# Substitutions in a minibinder against a TipAS domain protein

The target is a TipAS antibiotic-recognition domain-containing protein from Rhodoplanes elegans: MFEAIRRHRLAHYAFLAARHVSDEATSGEMTAPDPSLHVLDLERAAVAAAWDMLAAPPASPGGLSALVDYAGEFVEKGYDWPTHWETRFYSVVMDAALSWQSRPED

The starting design is an 83-residue minibinder: NLEELRREIREVLEQIEELHEERLAFEELIEAAADDDDDDEDREEENERIMRYFKRPMVRLLKELIHLLKEQRRAQRRAARRR

Predicted complex (target, then binder):
């Protein structure tokens, strides 16, 4: 879980950094190759890393807590998760939380 | 105590499920009412409603759930030591 979160964080920052450089390059009249293809590739990598975080259920309570904290932080910063990602995320969280509750015994 | 924490956790889980179901129903209504002529201002307004009424409240519920789960583990460890 922690490694998957790190990979997404790095992929997202790489995307943001590349987008910022592309904006400056356009402003600077650089003769570089088309940077929009590189930015698009990094965006796709960030999306794939987001789905990789949900690919396996959290193995530990610490992993779940880290996932929830990170997902909330991402939203609070104004970033958007991929389409349908949040629906699957809630299912992962609820299944994990329910697994920690003892079944009600009558 | 542990019984009260268990009840609070169940209440938060129910609120999370309800809020998620409400968001899905809201998105279905938007999709059913969608017109090919919808513009960027309409889409922006719908996104703002989703953020205000669903995403921000959900973040608060998830933080509360994590807080309660941590308190439950602490109380369980405390009860185990008293034996």
């Amino acid at each position: 879980m922690f490694e998957a979160i790190r990979r997404h964080r790095l992929a997202h920052y790489a995307f943001l950094a590349a987008r910022h450089v592309s904006d400056e390059a356009t402003s600077g009249e650089m003769t570089a190759p088309d940077p929009s293809l590189h930015v698009l590739d990094l965006e796709r990598a960030a999306v794939a890393a987001a789905w990789d975080m949900l690919a396996a259920p959290p193995a530990s309570p610490g992993g779940l807590s880290a996932l929830v904290d990170y997902a909330g932080e991402f939203v609070e910063k104004g970033y958007d998760w991929p389409t349908h990602w949040e629906t699957r995320f809630y299912s992962v969280v609820m299944d994990a939380a329910l697994s920690w509750q003892s079944r009600p015994e009558d | 105590n542990l019984e009260e924490l268990r009840r609070e956790i169940r209440e938060v889980l129910e609120q999370i499920e309800e809020l998620h179901e409400e968001r899905l129903a809201f998105e279905e209504l938007i999709e059913a009412a969608a017109d090919d002529d919808d513009d960027d201002e309409d889409r922006e307004e719908e996104n703002e409603r989703i953020m205000r009424y669903f995403k921000r409240p959900m973040v608060r519920l998830l933080k509360e759930l994590i807080h309660l789960l941590k308190e439950q583990r602490r109380a369980q460890r405390r009860a185990a030591r008293r034996r």

The site is largely helical. The binder's first helix lies against target Thr87, Tyr90, Met94 and Ala97. Its second runs past target Pro61, Val68, Gly72, Val75 and Phe89. Nearby, target Glu76, Asp80 and Glu86 form salt bridges with the binder. All structures and binding effects here come from computation, not measurement.

## Variant 1

Changing tyrosine 53 to glutamate is predicted to be damaging. Binder Tyr53, in the second helix, has no lasting target contact, yet the variant cannot be placed reliably. The contacts do not explain why.

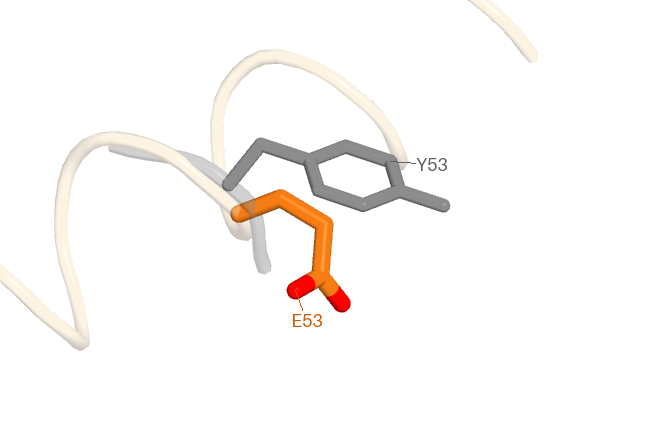
Tyrosine 53 to glutamate, overlaid on the earlier pose, with the old side chain gray and the new orange; target residues, blue in other close-ups, are too distant to appear. Each close-up shows one of several predicted models, with close polar atoms joined by dashes; the text goes by what most predictions agree on, which may be fewer bonds.

## Variant 2

Leucine 62 to valine is expected to reduce affinity sharply. Binder Leu62 reaches from the second helix to target Phe89, and with valine the binding position becomes uncertain. A shorter side chain that branches near the backbone probably fits this hydrophobic patch poorly.

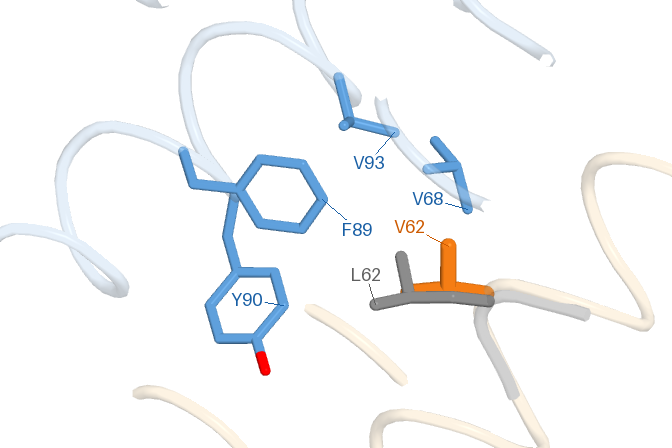
Leucine 62 to valine, with target Val68, Phe89, Tyr90 and Val93.

## Variant 3

Leucine 24 to lysine is computed to be unfavorable. In the first helix, Leu24 only grazes target Thr87, and the variant yields no dependable complex. Charge may be unwelcome here, though so faint a contact explains little.

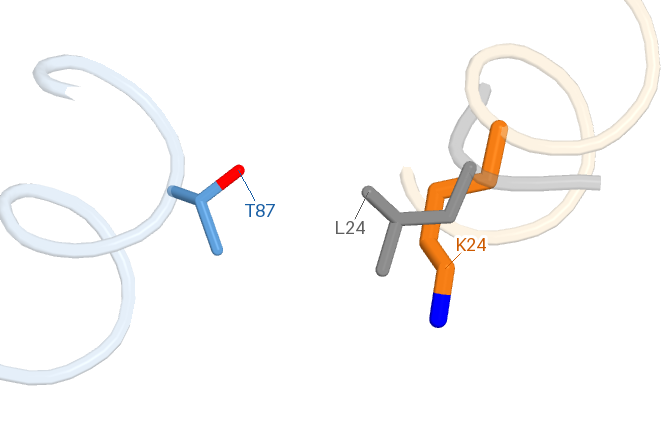
Leucine 24 to lysine, beside target Thr87.

## Variant 4

Together, isoleucine 9 to valine, isoleucine 16 to valine and leucine 62 to isoleucine are predicted to be severely damaging. The original isoleucines brush target Gln101 and Met94, respectively, while Leu62 meets target Phe89. The new contacts are uncertain. Variant 2 makes position 62 a suspect, but its share is not isolated.

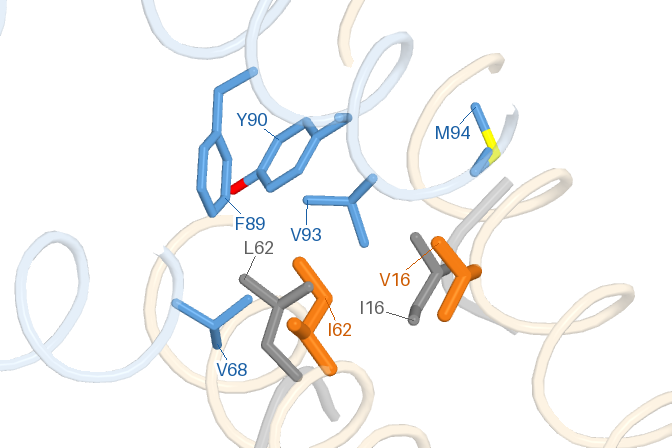
Leucine 62 to isoleucine and isoleucine 16 to valine, with target Phe89, Tyr90, Val93 and Met94.

## Variant 5

Histidine 20 to phenylalanine, glutamate 41 to proline and methionine 58 to leucine are computed to be highly unfavorable in combination. Binder His20 and Met58 both lie against target Tyr90 beforehand, and no convincing arrangement emerges afterward. Binder Glu41 has no stable target partner, but proline could disrupt its helix.

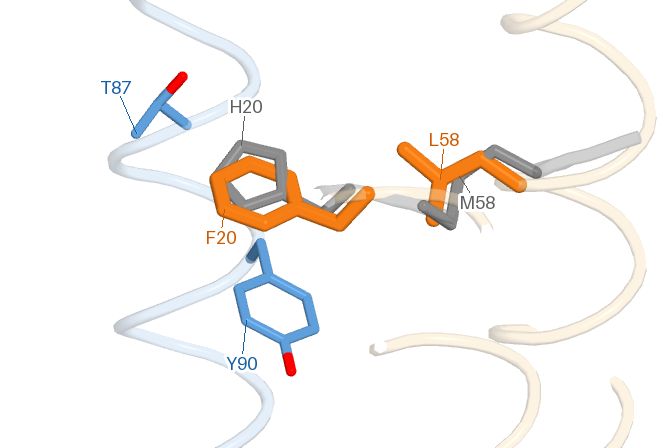
Histidine 20 to phenylalanine and methionine 58 to leucine, with target Thr87 and Tyr90.

## Variant 6

With leucine 13 to isoleucine, isoleucine 16 to tyrosine and isoleucine 66 to tyrosine, affinity is expected to fall steeply. The original residues meet target Ala97, Met94 (faintly), and Ser65 and Val68, respectively. Two large rings may crowd the interface, but the modelled complex is too uncertain to tell.

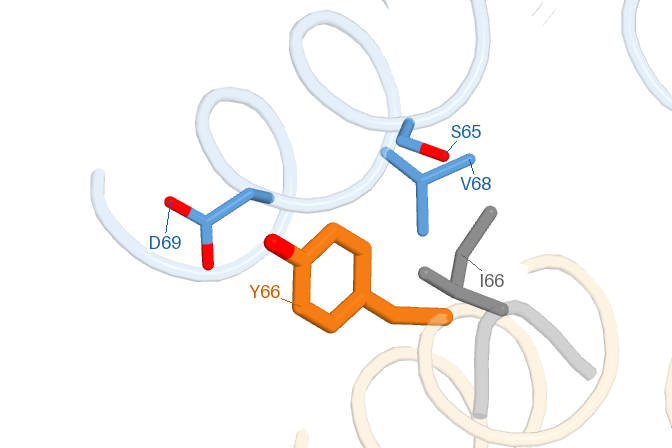
Isoleucine 66 to tyrosine, with target Ser65, Val68 and Asp69.

## Variant 7

Isoleucine 9 to arginine is predicted to be very damaging. Binder Ile9 only skims target Gln101, yet the variant has no well-defined placement. A long, charged side chain may suit this end of the first helix less than a compact hydrophobic one.

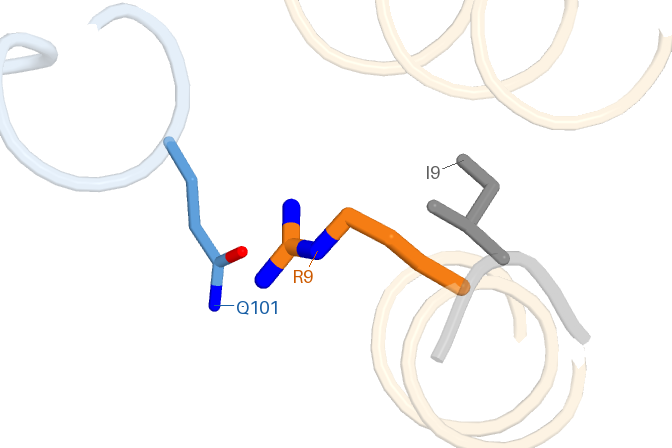
Isoleucine 9 to arginine, near target Gln101.

## Variant 8

Histidine 20 to phenylalanine, methionine 51 to glycine and arginine 73 to glutamate are predicted to be tolerated, without gain. Binder Phe20 keeps histidine's contacts with target Thr87 and Tyr90. Position 51 loses a light touch on target Val75, position 73 leaves target Pro61, and binder Leu62 parts from target Phe89. This suggests that Phe20 alone does not account for variant 5.

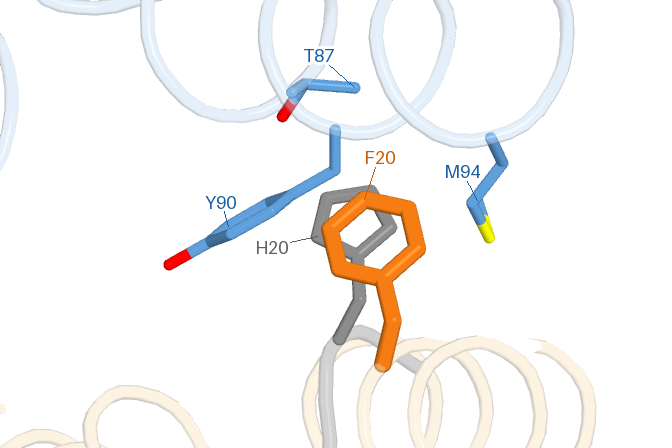
Histidine 20 to phenylalanine, with target Thr87, Tyr90 and Met94.

## Variant 9

Arginine 6 to lysine, lysine 55 to histidine and lysine 63 to glutamine are expected to leave affinity about unchanged. The binder shifts, and position 6 loses its faint contacts. Salt bridges to target Asp80 and Glu76 give way to His55 resting on target Val75 and Glu86, and Gln63 hydrogen bonding to target Asp69. Binder Arg56 takes over the Glu76 pairing, so gains may offset losses. The starting design remains the best design so far.

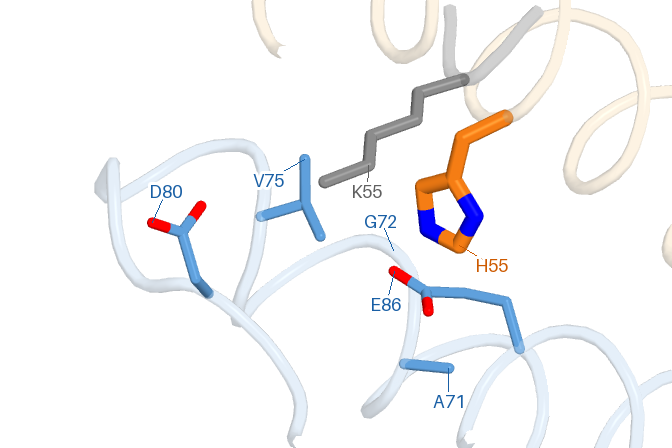
Lysine 55 to histidine, with target Val75, Asp80 and Glu86.

## Variant 10

Lysine 55 to phenylalanine is predicted to be advantageous. This second-helix position trades its salt bridge with target Asp80 for packing against target Ala71, Val75, Trp81, Glu86 and Phe89. Covering this largely nonpolar patch plausibly outweighs the lost charge pair. The binder also shifts, pairing its Arg56 with target Glu76 while its Arg23 releases target Glu86. Phe55 is carried forward.

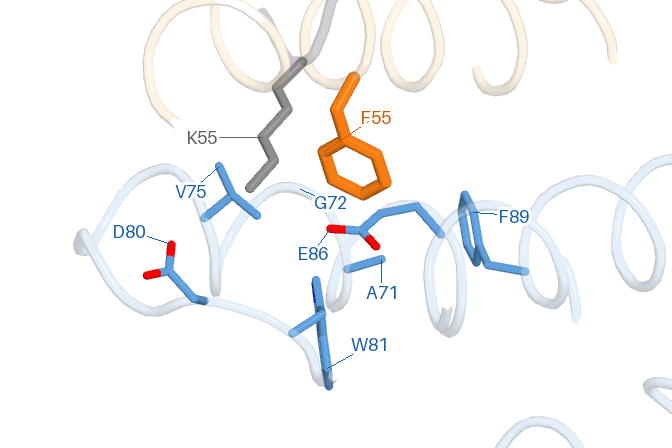
Lysine 55 to phenylalanine, among target Ala71, Val75, Asp80, Trp81, Glu86 and Phe89.

## Variant 11

Combining leucine 13 to methionine, histidine 20 to tyrosine and isoleucine 66 to threonine is expected to enhance affinity. Where Leu13 meets target Leu98, the longer, flexible Met13 spans Met94, Ala97 and Leu98. Tyr20 stays on target Tyr90, and Thr66 keeps target Leu64, Ser65 and Val68. Binder Ile9, Glu17 and Leu69 gain contacts, while some around target Asp80 disappear. No single substitution can be credited, and all three join the best design so far.

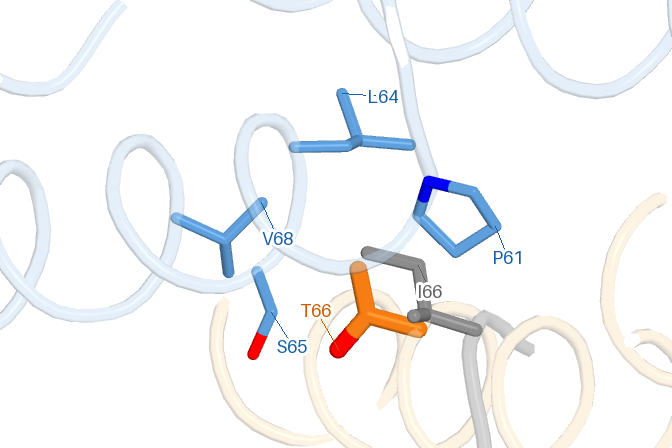
Isoleucine 66 to threonine, with target Pro61, Leu64, Ser65 and Val68.

## Variant 12

Alanine 80 to glycine is computed to be neutral. Near the binder's C-terminus, a marginal contact with target Asp106 vanishes, apparently at little cost. The substitution is not kept.

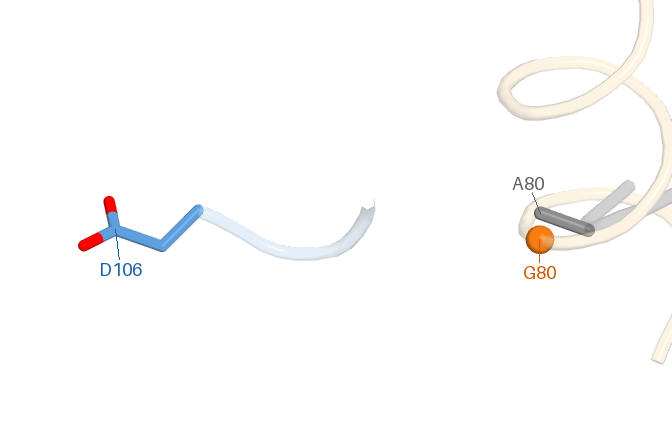
Alanine 80 to glycine, near target Asp106.

## Variant 13

Isoleucine 9 to histidine, methionine 13 to tryptophan and glutamate 17 to tryptophan are together expected to reduce affinity. All three positions retain their partners, and His9 and Trp13 add hydrogen bonds to target Gln101. However, binder Ile16, Thr66 and Leu69 lose target Tyr90, Val68 and Pro61, respectively. The bulky rings may gain local contacts at the expense of fit elsewhere.

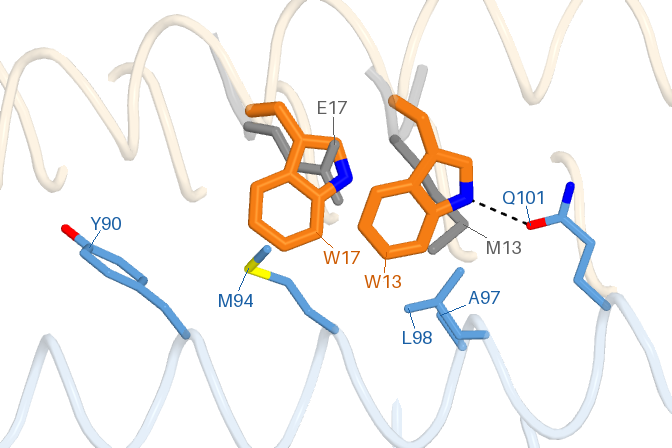
Methionine 13 and glutamate 17 to tryptophan, with target Met94, Ala97, Leu98 and Gln101.

## Variant 14

Threonine 66 to valine is computed to be strongly unfavorable. Valine keeps target Leu64 and Ser65 but loses Val68, and binder Met13, Glu17 and Leu69 also shed contacts. The two side chains are similar in size, so threonine's hydroxyl probably matters beside the polar target Ser65. No hydrogen bond appears for it, however, and earlier designs accommodate isoleucine, so the reason remains uncertain.

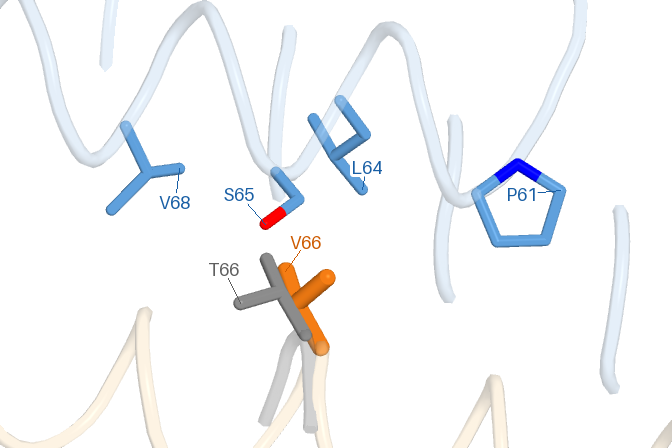
Threonine 66 to valine, with target Pro61, Leu64, Ser65 and Val68.

## Variant 15

Valine 59 to isoleucine is computed to be favorable. Both residues sit over target Gly72, and binder Thr66 loses its contact with target Val68. Because glycine has no side chain, isoleucine's extra carbon may fill space left open on the target helix. Ile59 joins the best design so far.

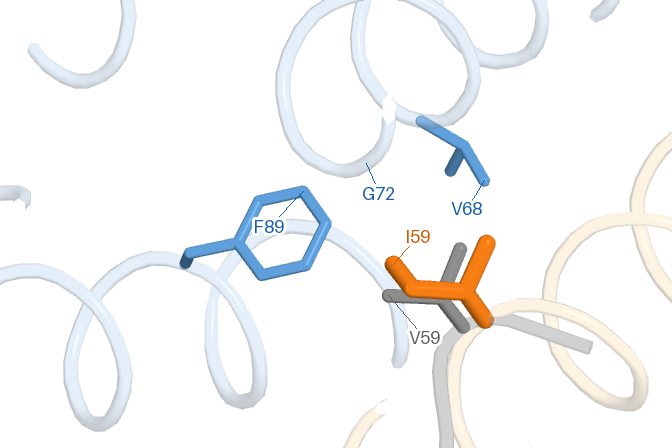
Valine 59 to isoleucine, with target Val68, Gly72 and Phe89.

## Variant 16

Isoleucine 16 to valine, leucine 24 to aspartate and lysine 70 to leucine are predicted to be damaging as a set. Val16 still meets target Tyr90 and Met94, and position 24 has no regular partner before or after. Leu70 keeps target Pro61 but cannot form lysine's hydrogen bond to target Ser65. That loss may contribute, as may aspartate's weaker tendency to form helices.

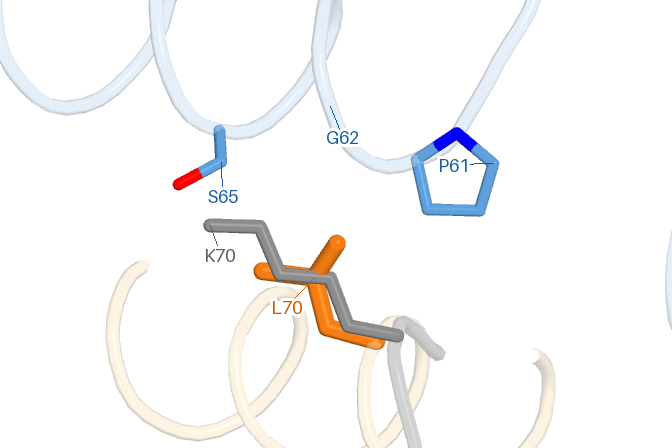
Lysine 70 to leucine, with target Pro61, Gly62 and Ser65.

## The final design

The best design overall is variant 15: NLEELRREIREVMEQIEELYEERLAFEELIEAAADDDDDDEDREEENERIMRYFFRPMIRLLKELTHLLKEQRRAQRRAARRR

It carries Met13, Tyr20, Phe55, Ile59 and Thr66. Its interface is modelled with confidence, and it is predicted to bind far better than the starting design.

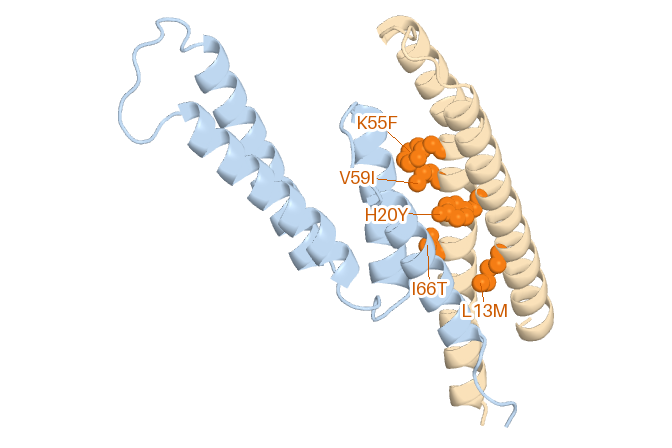
The final complex, with the target pale blue, the binder pale orange and the substituted side chains as orange spheres.

## What this target wants from a binder

Along the binder's second helix, the predictions favor a hydrophobic stripe: phenylalanine at 55 against target Val75, isoleucine at 59 over target Gly72, and leucine at 62 against target Val68, Phe89 and Val93. Beside target Ser65, they favor a small polar threonine at 66 and possibly a hydrogen bond donor at 70.

On the first helix, the favored design has isoleucines at 9 and 16, a flexible methionine at 13 and an aromatic ring at 20, covering target Thr87 through Gln101. Most of this evidence comes from combined substitutions. Binder Arg23 and Arg56 add salt bridges to target Glu86 and Glu76.

The predictions argue against valine at 62 or 66, arginine at 9, glutamate at 53, charge at 24, and adding several bulky rings along the first helix at once. Even positions with little target contact deserve caution.